Client: Which surface of the target, a DUF1659 domain-containing protein from Clostridium, does this nanobody cover?

Target: MPAETSLVSKSLILEIENGTKSSGEILYRKKTFSGLNPNATPEDLLVVAKAIKAVLADNTGRFLESDLSELIEV

Starting nanobody: QVQLQESGGGLVQAGGSLRLSCAVSGIISSLAVMYWYRQAPGKQRELVAIILGGGDTVYADSAKGRFTISRDNTKNTVYLQMDNLKPEDTAVYYCNALYLRTNYWGQGTQVTVSS

Consultant: It covers a strand around Phe33, the loop that follows, and a helical face from Asp44 to Val55. All structures and binding outcomes here are computed, not measured. Numbering is sequential along each chain, with no antibody scheme. Substitutions are in the binder, and the parent is the best design so far.

Client: Does L31P/I50A make the binder less sticky?

Consultant: Yes, it is predicted to be less sticky. In the parent, CDR1 Leu31 lies against target Asn37 and Pro38, and CDR2 Ile50 against target Ala51 and Ile52. Proline restricts the backbone and alanine removes bulk, but the mutant has no reliable pose to show which matters.

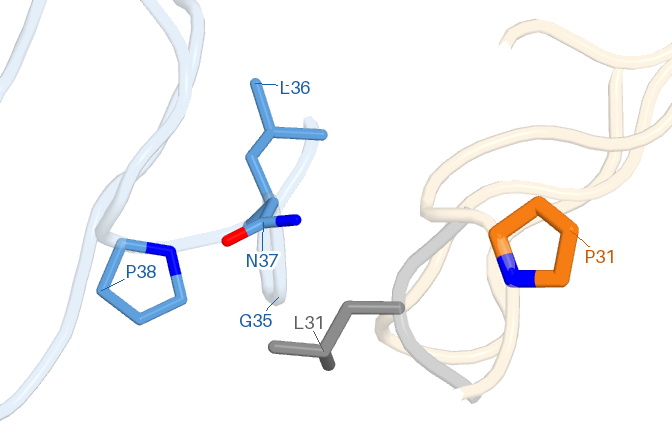
L31P overlaid on the parent's pose near target Asn37 and Pro38, with old side chains gray, new ones orange and target residues blue. In every panel, a dashed line is a polar contact in that particular model; the discussion ignores those that don't recur across predictions.

Client: True or false: Y35G/L52D costs some binding.

Consultant: True, binding is predicted to drop. Binder Tyr35 covers target Ala51, and binder Leu52 meets target Phe33 and Leu36. Losing a ring and putting charge beside nonpolar residues could both hurt, though the mutant's placement is uncertain.

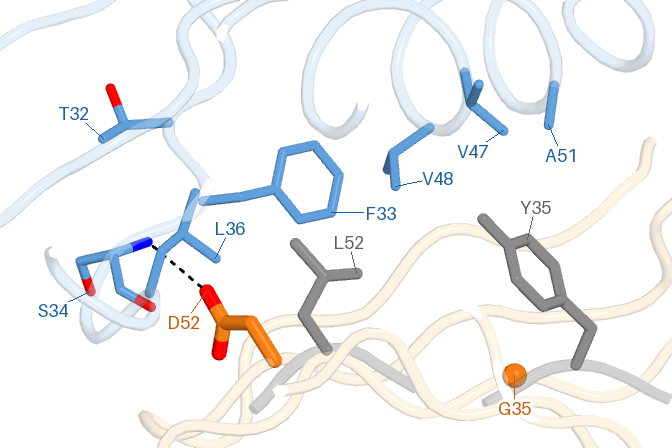
Y35G/L52D with target Phe33, Leu36 and Ala51.

Client: Is Y35D/G54L stronger or weaker than the parent?

Consultant: Weaker, by prediction, and without a dependable pose. Aspartate puts charge where the ring covers target Ala51. Leucine might crowd CDR2 where Gly54 makes a backbone hydrogen bond with target Gly35.

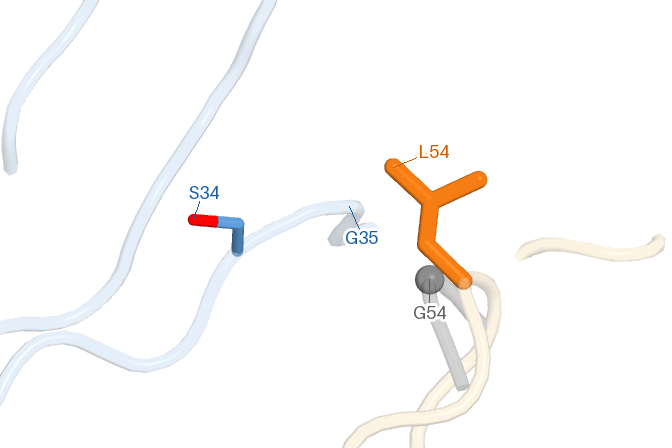
G54L overlaid on the parent's pose beside target Ser34 and Gly35.

Client: Does I50L reduce stickiness?

Consultant: Yes, in the prediction, and the pose becomes uncertain. Leucine matches isoleucine in size but branches farther from the backbone, so the fit against target Ala51 and Ile52 probably depends on shape.

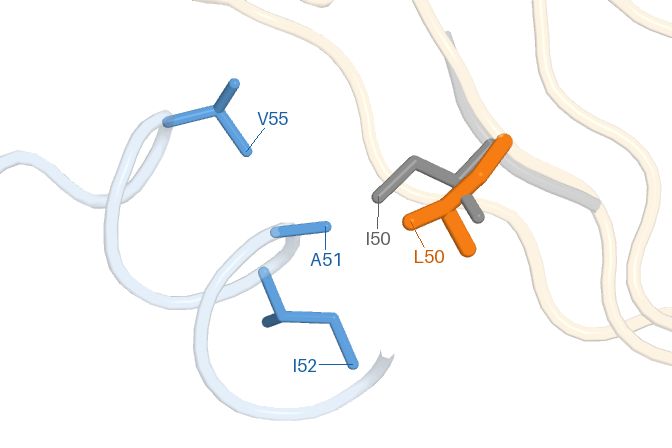
I50L with target Ala51, Ile52 and Val55.

Client: True or false: G54A/R101G sacrifices binding.

Consultant: False; predicted binding is about the same, so the parent stays. There, Gly54 bonds to target Gly35, while CDR3 Arg101 rests on target Thr41 and bonds through its backbone to target Asp44. Backbone bonds could survive these substitutions, but the pose is too uncertain to tell.

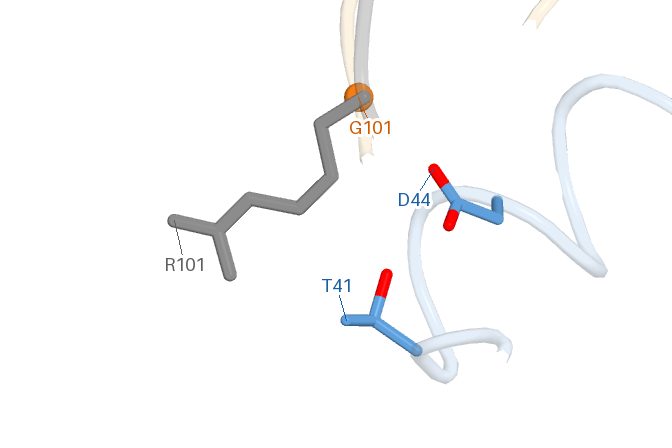
R101G with target Thr41 and Asp44.

Client: Which describes I50W/D56L, stronger or weaker?

Consultant: A weaker predicted binder, with no trustworthy pose. Tryptophan may be too large against target Ala51 and Ile52. Binder Asp56 touches target Phe33 and hydrogen-bonds to the backbone of target Ser34, a bond leucine's side chain cannot make.

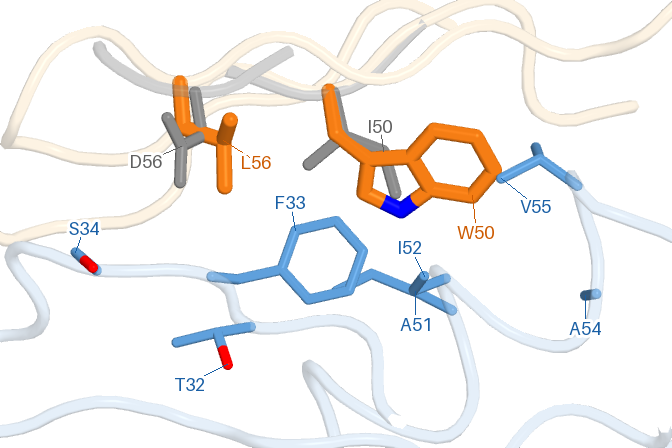
I50W/D56L overlaid on the parent's pose near target Phe33, Ser34, Ala51 and Ile52.

Client: Is V58W/L98N less sticky?

Consultant: Yes, it is expected to be. Binder Val58 nestles among target Phe33, Ile52 and Val55, where tryptophan may not fit. Asparagine makes CDR3 Leu98's contact with target Val47 polar. With the pose unresolved, either could be responsible.

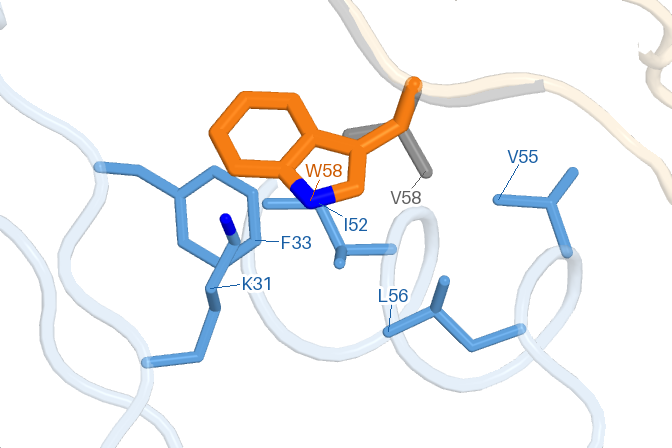
V58W overlaid on the parent's pose among target Phe33, Ile52 and Val55.

Client: True or false: L52F gives up binding.

Consultant: False; it gains predicted binding and becomes the parent. The ring keeps leucine's contacts with target Phe33 and Leu36 and also reaches target Val48 and Ile52, plausibly filling that hydrophobic patch better.

Its neighbors adjust. Binder Leu31, Tyr35 and Tyr99 pick up target Gly35, Val48 and Asn37, respectively. Binder Val33 leaves target Val48, Ile50 leaves target Ile52, and Gly54 loses its backbone bond.

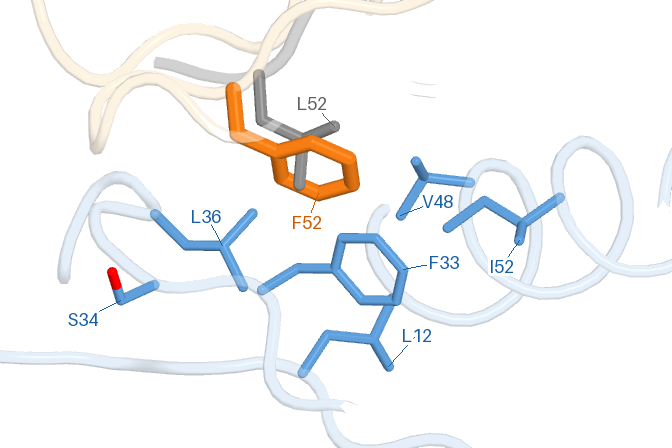
L52F with target Phe33, Leu36, Val48 and Ile52.

Client: Does R101K bind more strongly or more weakly?

Consultant: Neither; it is modelled as roughly equivalent and is not carried forward. Lysine keeps the packing on target Thr41 and Glu43 and the backbone bond to target Asp44. It loses the salt bridge arginine makes with Glu43 in this parent, so that bridge seems to add little.

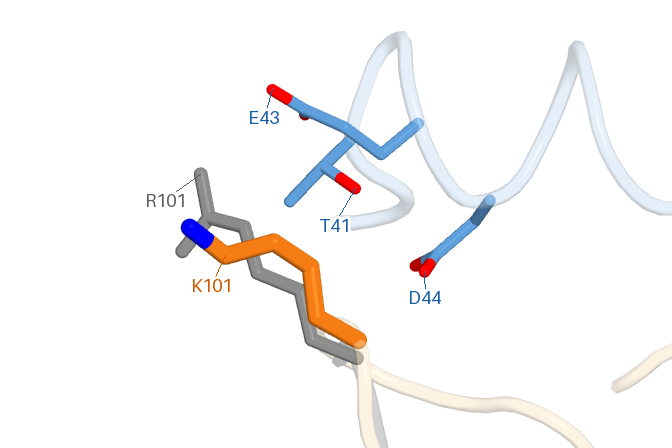
R101K with target Thr41, Glu43 and Asp44.

Client: Does I50V lower stickiness?

Consultant: Yes, predicted binding falls, and no clear pose emerges. Binder Ile50 still touches target Ala51 in this parent. Valine keeps its branching but is a carbon shorter, suggesting that reach matters as well as shape.

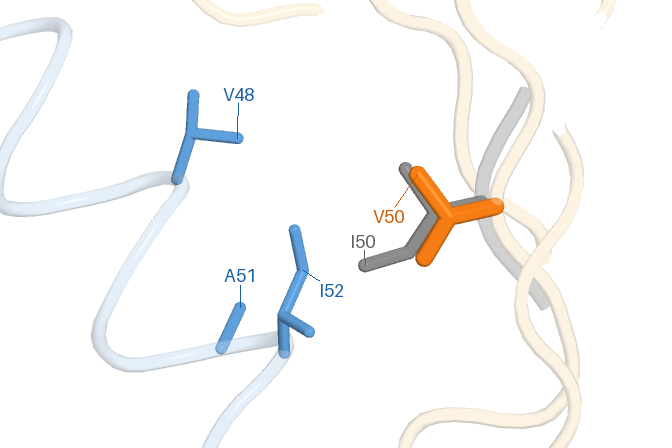
I50V with target Val48, Ala51 and Ile52.

Client: True or false: Y99W costs binding.

Consultant: True, as computed. CDR3 Tyr99 lies against target Asn37 and hydrogen-bonds to it. Tryptophan is bulkier and lacks the hydroxyl, which may spoil that fit, although its placement is uncertain.

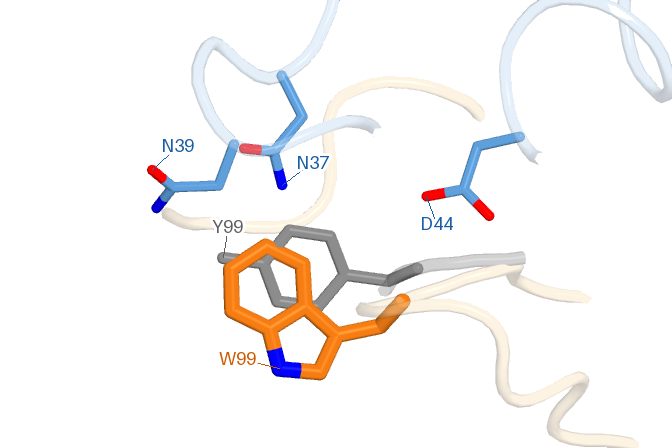
Y99W with target Asn37, Asn39 and Asp44.

Client: Is F52Y/R101L the stronger or the weaker binder?

Consultant: Far weaker in the prediction, with no reliable pose. Tyrosine could bury a hydroxyl among target Phe33, Leu36, Val48 and Ile52, while leucine removes the positive charge beside target Glu43 and Asp44. Since R101K tolerates losing the salt bridge, I suspect the hydroxyl, but neither substitution is isolated.

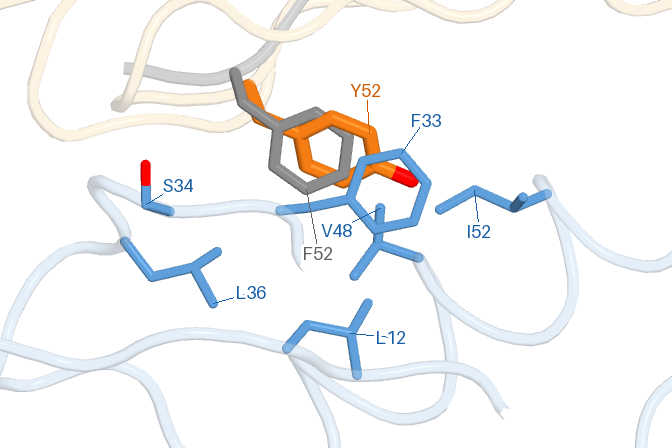
F52Y overlaid on the parent's pose among target Phe33, Leu36, Val48 and Ile52.

Client: Does F52I/L98F leave it less sticky?

Consultant: No, it is predicted to be far stickier, and it becomes the parent. Binder Ile52 keeps target Phe33 and Leu36 but gives up target Val48 and Ile52. Binder Phe98 adds target Val48 to leucine's contacts with target Asp44 and Val47.

Binder Val33, Tyr35 and Ile50 regain target Val48, Ala51 and Ile52, respectively. Meanwhile Tyr35 leaves target Val48, Tyr99 stops packing on target Asn37, and Leu100 loses a backbone bond to target Asp44. Moving the ring to CDR3 may let the binder sit better on the helix, but the credit belongs to the pair.

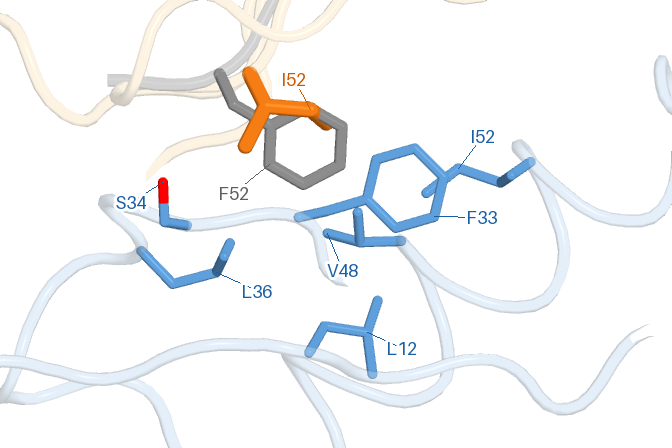
F52I with target Phe33, Leu36, Val48 and Ile52.

Client: True or false: I52L/R101N loses binding.

Consultant: True, a loss is predicted. Leucine keeps target Phe33 and Leu36 and even adds target Ile52. Asparagine keeps the backbone bond to target Asp44 but loses the salt bridge arginine now makes there, and binder Phe98 slips off target Val48. Those losses may outweigh the new contact, though either substitution could be the cause.

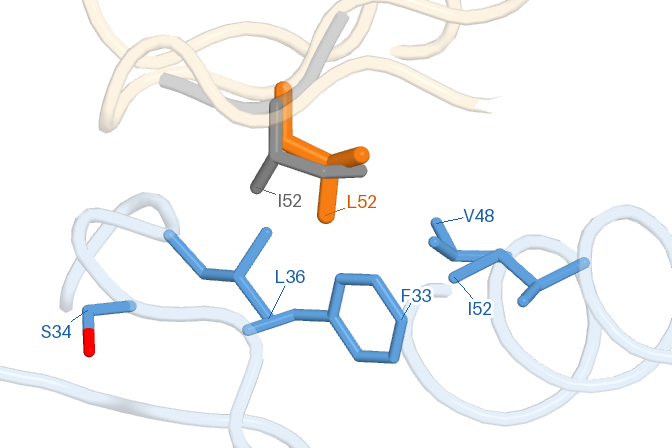
I52L with target Phe33, Leu36 and Ile52.

Client: Stronger or weaker with L31K/N103Q?

Consultant: Stronger, by prediction, making it the new parent. Binder Leu31 lies along target Gly35, Leu36 and Asn37, whereas Lys31 makes a backbone hydrogen bond to Asn37. Binder Asn103 has no steady contact, Gln103 just grazes target Val47, and binder Leu100 gains target Asn37. A polar residue may suit this loop, but the contacts do not settle which substitution helps.

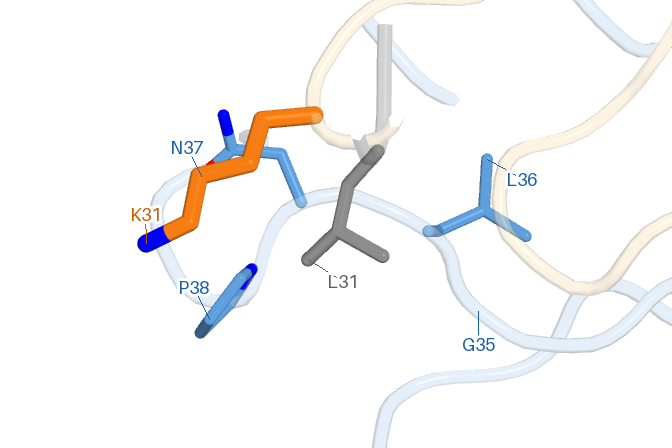
L31K with target Gly35, Leu36, Asn37 and Pro38.

Client: Does Y35Q/D56I make it less sticky?

Consultant: Yes, less sticky in the model, and the pose changes. Glutamine only brushes target Ala51, which tyrosine covers. Binder Asp56 touches target Phe33 and bonds to both the backbone and side chain of target Ser34. Isoleucine cannot make those bonds and ends up against target Asn37, Ala40 and Asp44. Either loss might let the binder shift.

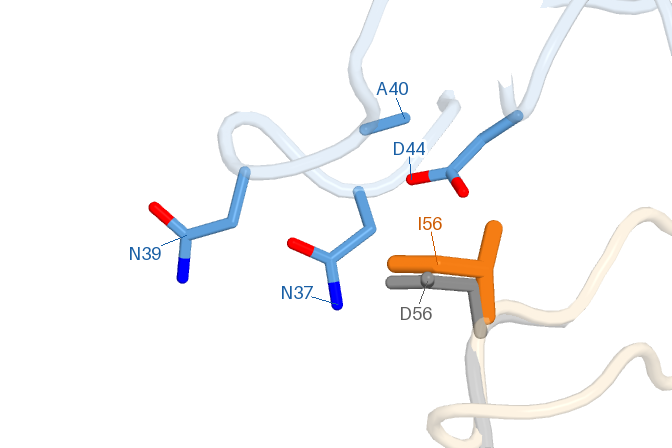
D56I, with the parent overlaid on the new pose, near target Asn37, Ala40 and Asp44.

Client: Which design is best overall?

Consultant: The one carrying L31K/L52I/L98F/N103Q. It is predicted to bind far better than the start, with a confidently modelled interface.

Final nanobody: QVQLQESGGGLVQAGGSLRLSCAVSGIISSKAVMYWYRQAPGKQRELVAIIIGGGDTVYADSAKGRFTISRDNTKNTVYLQMDNLKPEDTAVYYCNAFYLRTQYWGQGTQVTVSS

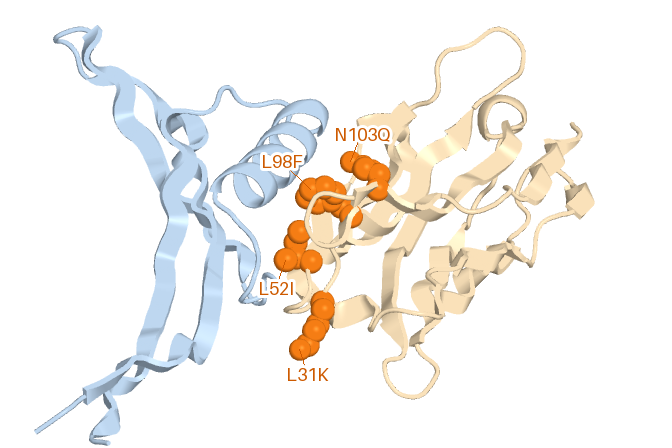
The final complex, with the target pale blue, the binder pale orange and side chains that differ from the start as orange spheres.

Client: What does this target want from a binder?

Consultant: The predictions favor closely fitted hydrophobic side chains over its strand and helix. Binder Ile50 meets target Ala51 and Ile52, and even leucine or valine does worse there. Binder position 52 suits a nonpolar residue against target Phe33 and Leu36, best as isoleucine paired with Phe98 over target Val47 and Val48. Binder Val33, Tyr35, Val58 and framework Leu47 complete the cover.

Around the edge, they favor hydrogen bonds: binder Gly54 and Asp56 to target Ser34, Lys31 to target Asn37, and Arg101 to target Asp44. Lysine also serves at 101 in an earlier parent.

They disfavor tryptophan at binder position 99. More tentatively, since these come only in pairs, avoid tryptophan at 50 or 58, polar groups at 52 or 98, proline at 31, bulk at 54, and losing Tyr35 or Asp56.